Designing a minibinder against FMN reductase NtaB

The target is NtaB, an NADH-dependent FMN reductase from Alphaproteobacteria. The site spans helices, strands and loops, combining many positively charged side chains with a hydrophobic patch.

Target sequence: MSRLTPFTQRELRDAFSRFATGVTVVTTRTETGPVGITANSFSSVSLDPPLVLWMPAKSSSRFAPFTECDRFAIHVMGSGQSAISNGFVKEADMFDSVQTTFAADGTPLIEDCLARFHCATHAVHDAGDHAIVVGKVLDAQHREGDPLIFAHGRYGGFAQA

Starting minibinder, 73 residues: FPDYTPEELLEILEEYYEILVEQKGNLDPEEYEELLEEARELFGYALFYANQEGMDEVAAEAVDMMEEIEAAQ

Structure prediction before any mutation:
Amino acid sequence: MSRLTPFTQRELRDAFSRFATGVTVVTTRTETGPVGITANSFSSVSLDPPLVLWMPAKSSSRFAPFTECDRFAIHVMGSGQSAISNGFVKEADMFDSVQTTFAADGTPLIEDCLARFHCATHAVHDAGDHAIVVGKVLDAQHREGDPLIFAHGRYGGFAQA
Amino acid sequence: FPDYTPEELLEILEEYYEILVEQKGNLDPEEYEELLEEARELFGYALFYANQEGMDEVAAEAVDMMEEIEAAQ
Repeated sequence: MSRLTPFTQRELRDAFSRFATGVTVVTTRTETGPVGITANSFSSVSLDPPLVLWMPAKSSSRFAPFTECDRFAIHVMGSGQSAISNGFVKEADMFDSVQTTFAADGTPLIEDCLARFHCATHAVHDAGDHAIVVGKVLDAQHREGDPLIFAHGRYGGFAQA
Repeated sequence: FPDYTPEELLEILEEYYEILVEQKGNLDPEEYEELLEEARELFGYALFYANQEGMDEVAAEAVDMMEEIEAAQ
């Protein structure tokens, strides 16, 4: 039985949505090929050692590849890249439709994203209906440009106040 | 929209799809733009909630439907 809380899941979901995020595509390789997943749960963690995290949902059909992999990449989407984001919402394997290379370890790398973090899995923690996947950054790249923003239930762009 | 599940939001978005794509000729320009903006908002919440909860098929259907709505402009 769930514990009674002073809020509903709908109230919590709405409160979560007030926090603007970027948009990422996380990639890895499986025995059957490359997979990707769109997520907005990215965070930086540490500079020394260089750590990042993101949080896949346990109910996603893509959960197992991303919690079982030893290598992955997190790609921060730029303002003009919502089609890539939407593609990986719809399908795990959209790599023929985007400019992709592969790292020496087989990790799929999406080209021309705003930032990219090629990672070794550092830790995976149980976090309720999600896992927290911590990555140790092996390589990082970035370019100039504005981020694709997700806020107020929408894709949007950065605007100075 | 906070009162709806991702599946309910998708069902509502489908109603907007029928109007905006299949019945577009029945709308004046102001009505069309108003409904389109409402559809964009519905899509974002459906996508956000479904994605957060790992409801891959709901999220994918929301994206498909909104892409068709945008293409019909």

The binder's N-terminal loop lies by target R10 and D14, helix 2 crosses target F150, G153 and Y155, and helix 3 meets target S60, V89 and K90. All structures and binding effects here are computed estimates that have not been tested experimentally. Each step modifies the best design so far, called the reference, and is compared with it.

1. What does Y45→L in binder helix 2 do? Result: Computed binding goes down, and Y45 stays. Tyrosine rests against target H152 and G153, whereas leucine offers only a backbone hydrogen bond to G153. Binder G44 and N51 also lose their hydrogen bonds to the target backbone. The broad ring probably seats the helix better.

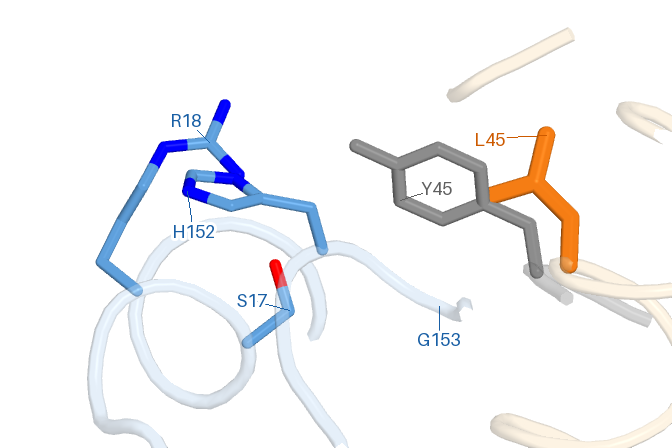
Y45→L near target S17, R18, H152 and G153, with the old side chain gray, the new one orange and target residues blue. Dashes in these pictures mark polar contacts in a single prediction; a bond that most other predictions lack is treated as absent in the text.

2. How does the binder fare with P2→Y in its N-terminal loop and E8→D in helix 1? Result: Predicted affinity falls, so neither is kept. Position 2 loses its contact with target D14, and position 8 its salt bridge to target R10. Aspartate keeps the charge but may be too short to reach, though either substitution could account for the decline.

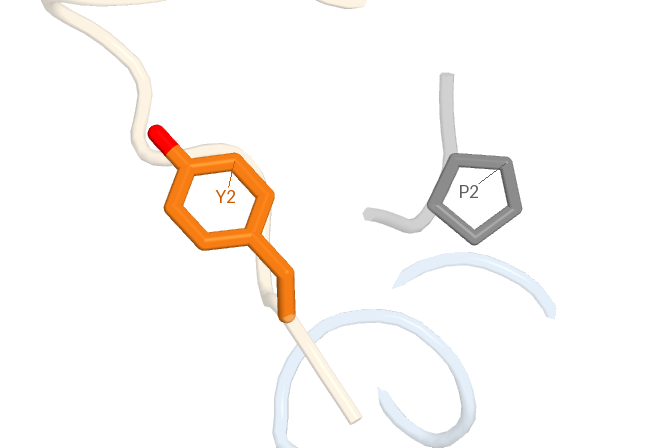
P2→Y, with the old binder laid onto the new pose and no target residue close enough to draw.

3. What follows from E53→Y in helix 2 together with A59→S in helix 3? Result: By the model, this design is less likely to bind, and the reference stands. Tyrosine touches and hydrogen-bonds to target R13 but cannot reproduce glutamate's salt bridge. Serine, like alanine, only grazes target V89. The lost charge pair is a plausible cause, although this step does not isolate it.

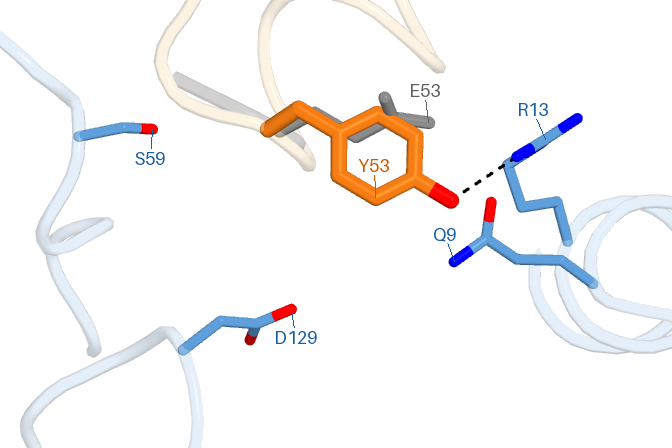
E53→Y with target Q9, R13, S59 and D129.

4. What happens with G44→W in helix 2? Result: Computed binding goes down sharply, and glycine is retained. Binder G44 makes a backbone-to-backbone hydrogen bond with target G153, while with tryptophan the model cannot place the binder reliably. Such a close approach probably leaves no room for a bulky ring.

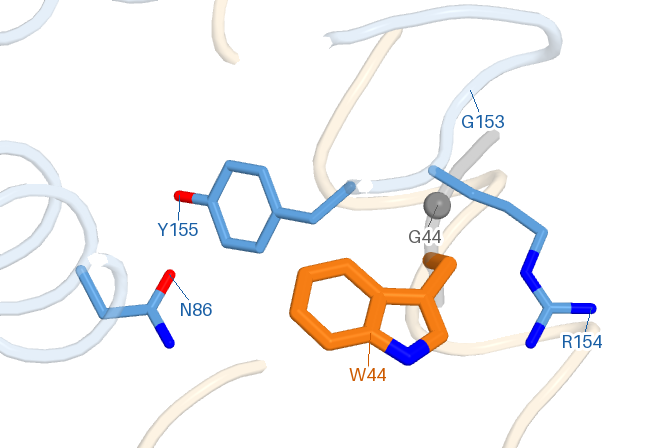
G44→W with target N86, G153, R154 and Y155.

5. How does Y4→F in the N-terminal loop affect the design? Result: Predicted affinity is about the same, so the reference keeps Y4. Tyrosine brushes target R10 and R13, and phenylalanine brushes only R10. The hydroxyl group appears to contribute little.

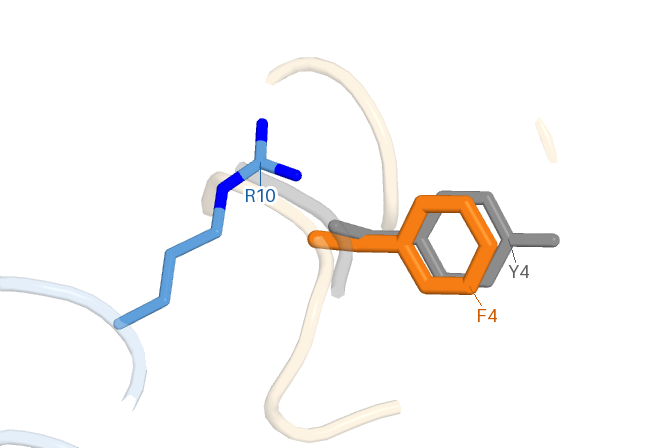
Y4→F beside target R10.

6. What is the effect of G44→S in helix 2? Result: Predicted affinity falls, and the substitution is dropped. The backbone hydrogen bond to target G153 disappears, as do binder E37's salt bridge to target R154 and binder L47's contact with target Y155. Serine costs less than tryptophan, but even a small side chain seems to disturb the fit.

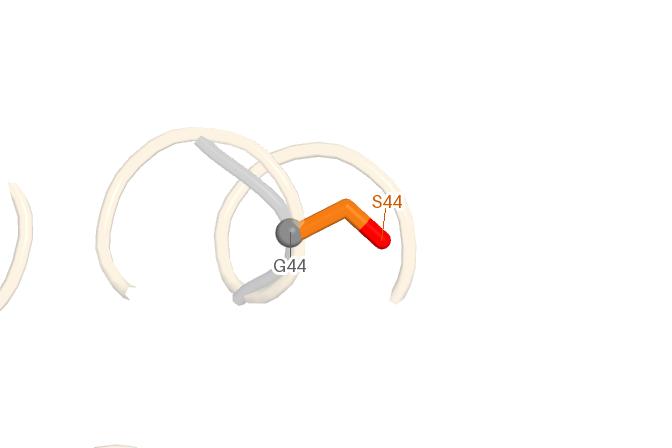
G44→S, with the old binder superimposed on the new pose and no target residue near enough to show.

7. What comes of pairing P2→S with D3→N in the N-terminal loop? Result: Computed binding goes up, and both enter the reference. Serine keeps proline's contact with target D14 and adds a hydrogen bond. Position 3 retains its backbone hydrogen bond to target R10, and binder F48 gains contact with target N40. A new donor and less negative charge may both suit the acidic D14, but their contributions cannot be separated.

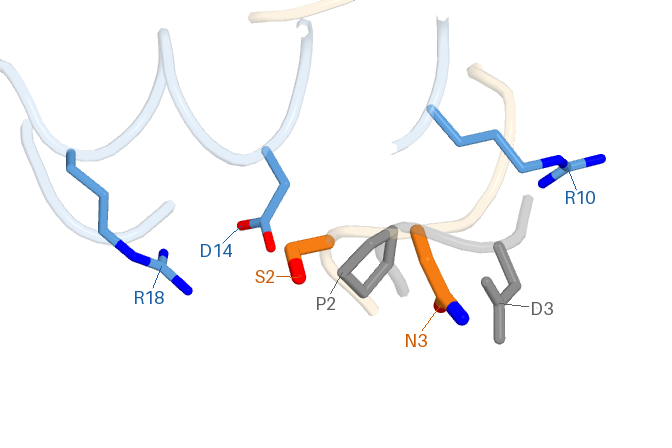
P2→S and D3→N with target R10, D14 and R18.

8. How does the design respond to E53→K in helix 2? Result: The model makes it far less likely to bind, so E53 stays. The backbone hydrogen bond to target S59 survives, but the salt bridge to target R13 is gone, and binder N3 and E8 lose their links to target R10. Lysine probably repels R13, which would explain a larger decline than in the design with neutral tyrosine here.

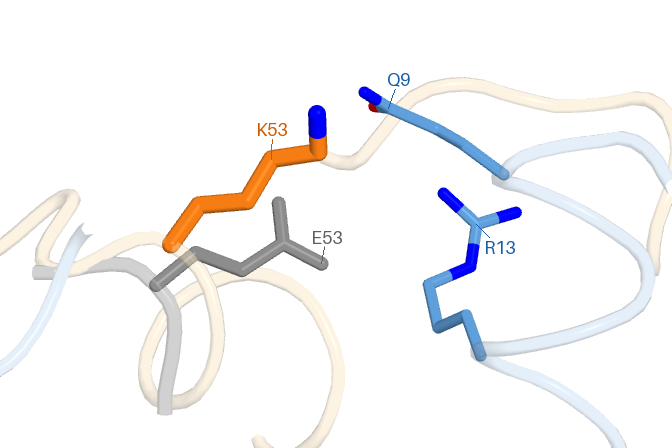
E53→K with target Q9 and R13.

9. What do S2→K in the N-terminal loop and R40→D in helix 2 do together? Result: Predicted affinity falls, and both are discarded. Lysine touches target D14 but, despite its opposite charge, forms no salt bridge to replace serine's hydrogen bond. Position 40 has only marginal contact with target R154 before and after. The missing hydrogen bond may matter, though neither substitution is tested alone.

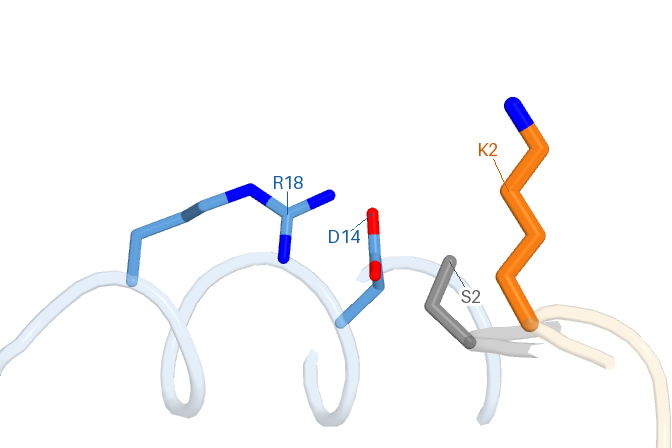
S2→K with target D14 and R18.

10. What does Y4→M in the N-terminal loop change? Result: Predicted affinity rises, and M4 joins the reference. Like tyrosine, the flexible methionine only skims target R10 and R13, while binder S2 loses some close contact with target D14. These contacts do not explain the gain.

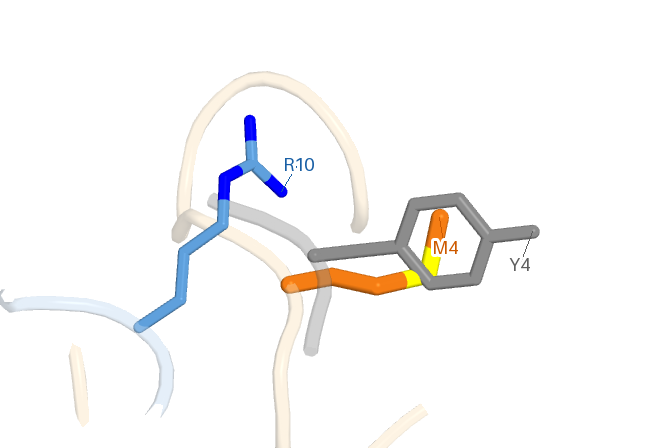
Y4→M beside target R10.

11. How does A59→L in helix 3 turn out? Result: Computed binding goes down steeply, so alanine remains. Binder A59 makes only light contact with target V89, yet leucine leaves the model without a dependable arrangement of the complex. The larger side chain may crowd the interface or the binder's own helices.

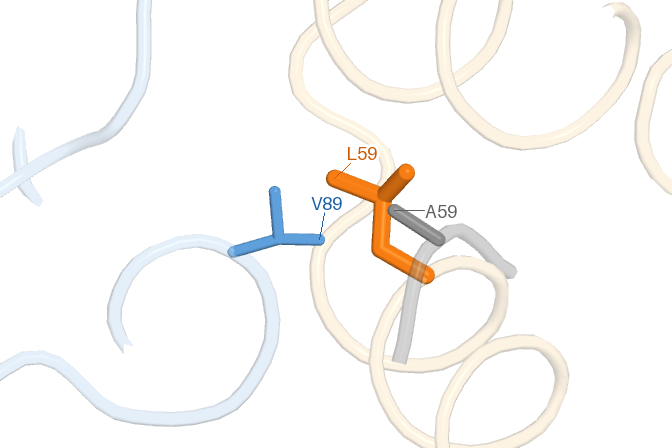
A59→L beside target V89.

12. What follows from D64→S in helix 3? Result: The binder is less likely to bind, by the model, and D64 is kept. Aspartate forms a salt bridge with target K90, which neutral serine scarcely reaches. Other contacts shift, including a new hydrogen bond from binder Y45 to target R18, but apparently do not make up for the lost charge pair.

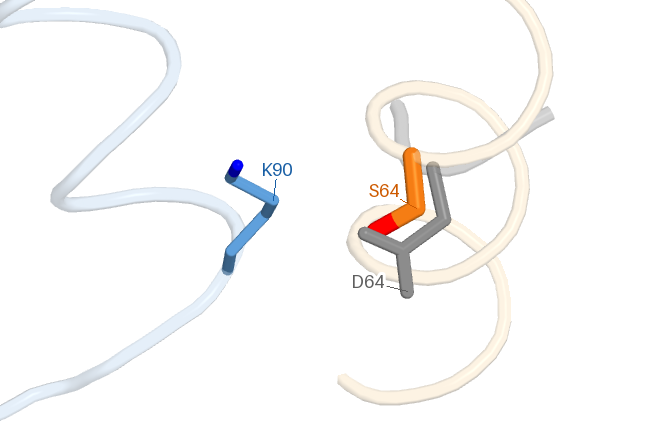
D64→S beside target K90.

13. What is the effect of F48→H in helix 2? Result: Computed binding goes up, making this the new reference. Going into this step, phenylalanine lies against target V23, F150 and Y155, whereas histidine sits against target N40 and F150. Binder F43 now reaches target Y155, and binder R40 meets target R154 despite their like charges. A smaller, more polar ring may better suit this partly polar spot and let the helix settle differently.

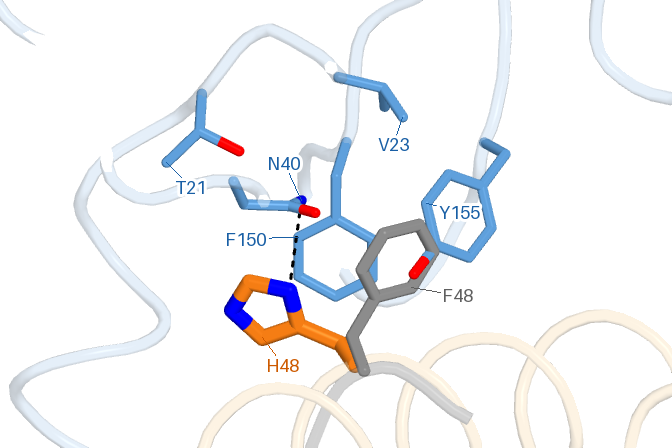
F48→H with target T21, V23, N40, F150 and Y155.

14. What happens when N3→D in the N-terminal loop accompanies H48→F in helix 2? Result: Predicted affinity falls, so N3 and H48 stay. Aspartate keeps the backbone hydrogen bond to target R10 but now touches target D14, another acid. Phenylalanine adds contacts with target V23 and Y155, while binder F43 loses Y155. The outcome agrees with steps 7 and 13, without showing how much each reversal costs.

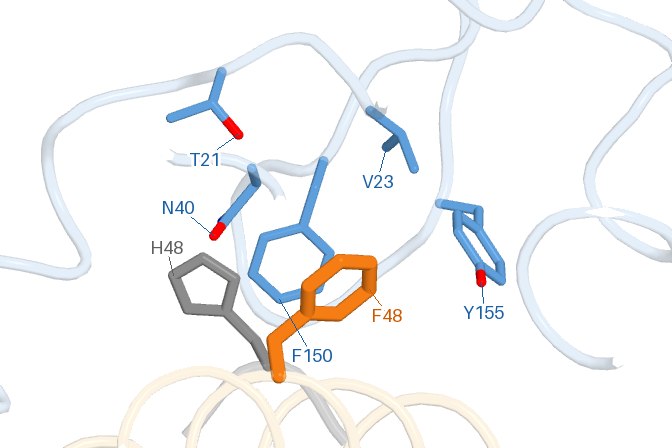
H48→F with target T21, V23, N40, F150 and Y155.

15. How do E41→L and N51→Q, both in helix 2, affect the design? Result: Computed binding goes down by a wide margin, and the reference is unchanged. Position 41 stays at the fringe of target H152 and R154. Glutamine loses asparagine's hydrogen bond to the backbone of target T38, perhaps because its extra carbon misplaces the amide. Removing an acid near target R154 could also contribute.

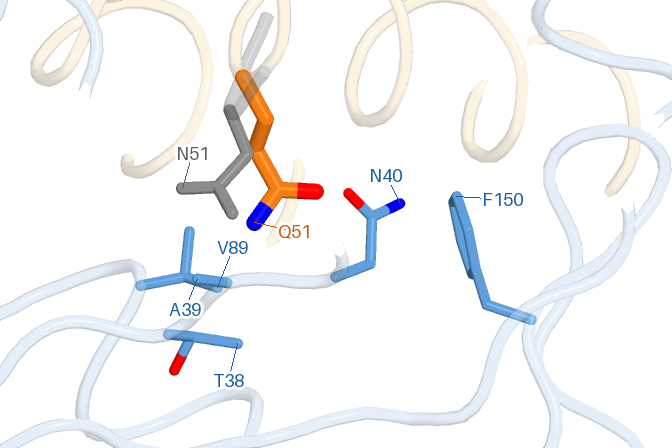
N51→Q with target T38, A39, N40, V89 and F150.

16. What comes of S2→R in the N-terminal loop with H48→K in helix 2? Result: By the model, the design is much less likely to bind, and neither is adopted. In the reference, serine hydrogen-bonds to target D14 and histidine rests against target N40 and F150. The variant's placement is too uncertain to assign contacts. Long, positive side chains may suit this arginine-rich site poorly, but their separate effects are unknown.

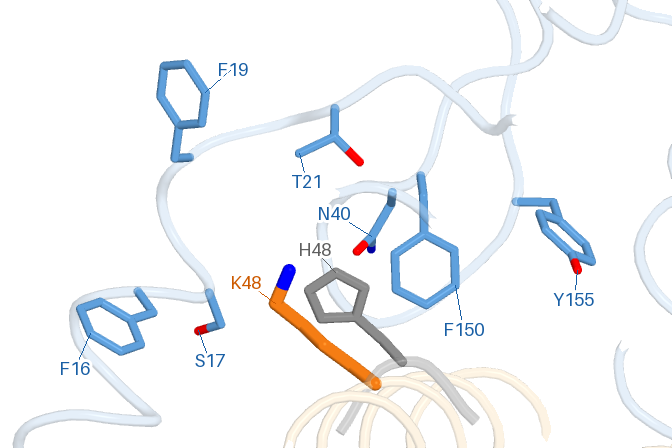
H48→K with target F16, S17, F19, T21, N40, F150 and Y155.

The best design is the reference from step 13, carrying P2→S, D3→N, Y4→M and F48→H. By the model, it is far more likely to bind than the starting design, and its interface is predicted with confidence.

Final sequence: FSNMTPEELLEILEEYYEILVEQKGNLDPEEYEELLEEARELFGYALHYANQEGMDEVAAEAVDMMEEIEAAQ

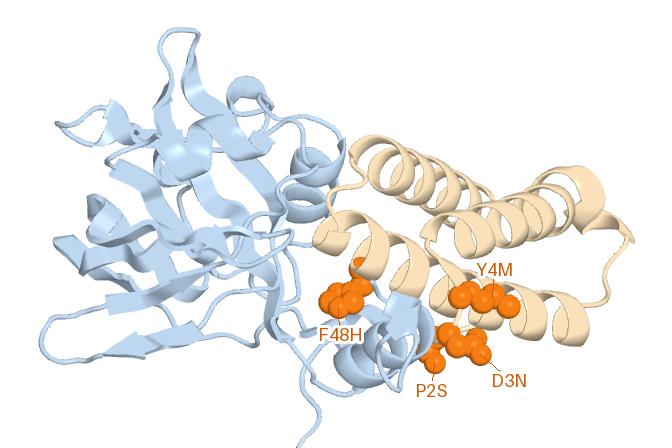
The final complex, with the target pale blue, the binder pale orange and side chains that differ from the start as orange spheres.

The predictions favor acidic binder residues opposite the target's basic ones: E8 with target R10, E37 with target R154, E53 with target R13, and D64 and E67 with target K90. Single substitutions support this at positions 53 and 64. Binder D56, never varied, hydrogen-bonds to target S60 and S61.

Along binder helix 2, the favored design has an aromatic Y45 against target G153, a compact polar ring at H48 by target N40 and F150, and a short amide at N51 reaching the backbone of target T38. Hydrophobic binder residues F43, L47 and V63, also never varied, cover target Y155 and V89. In the binder's N-terminal loop, the predictions favor a small hydrogen-bond donor at position 2 together with neutral asparagine at 3, and methionine at 4.

They argue against replacing binder G44, putting bulk at A59, or removing or reversing the charges that form salt bridges. On the less direct evidence of paired substitutions, they also discourage large side chains at position 2, lysine at 48 and a longer amide at 51.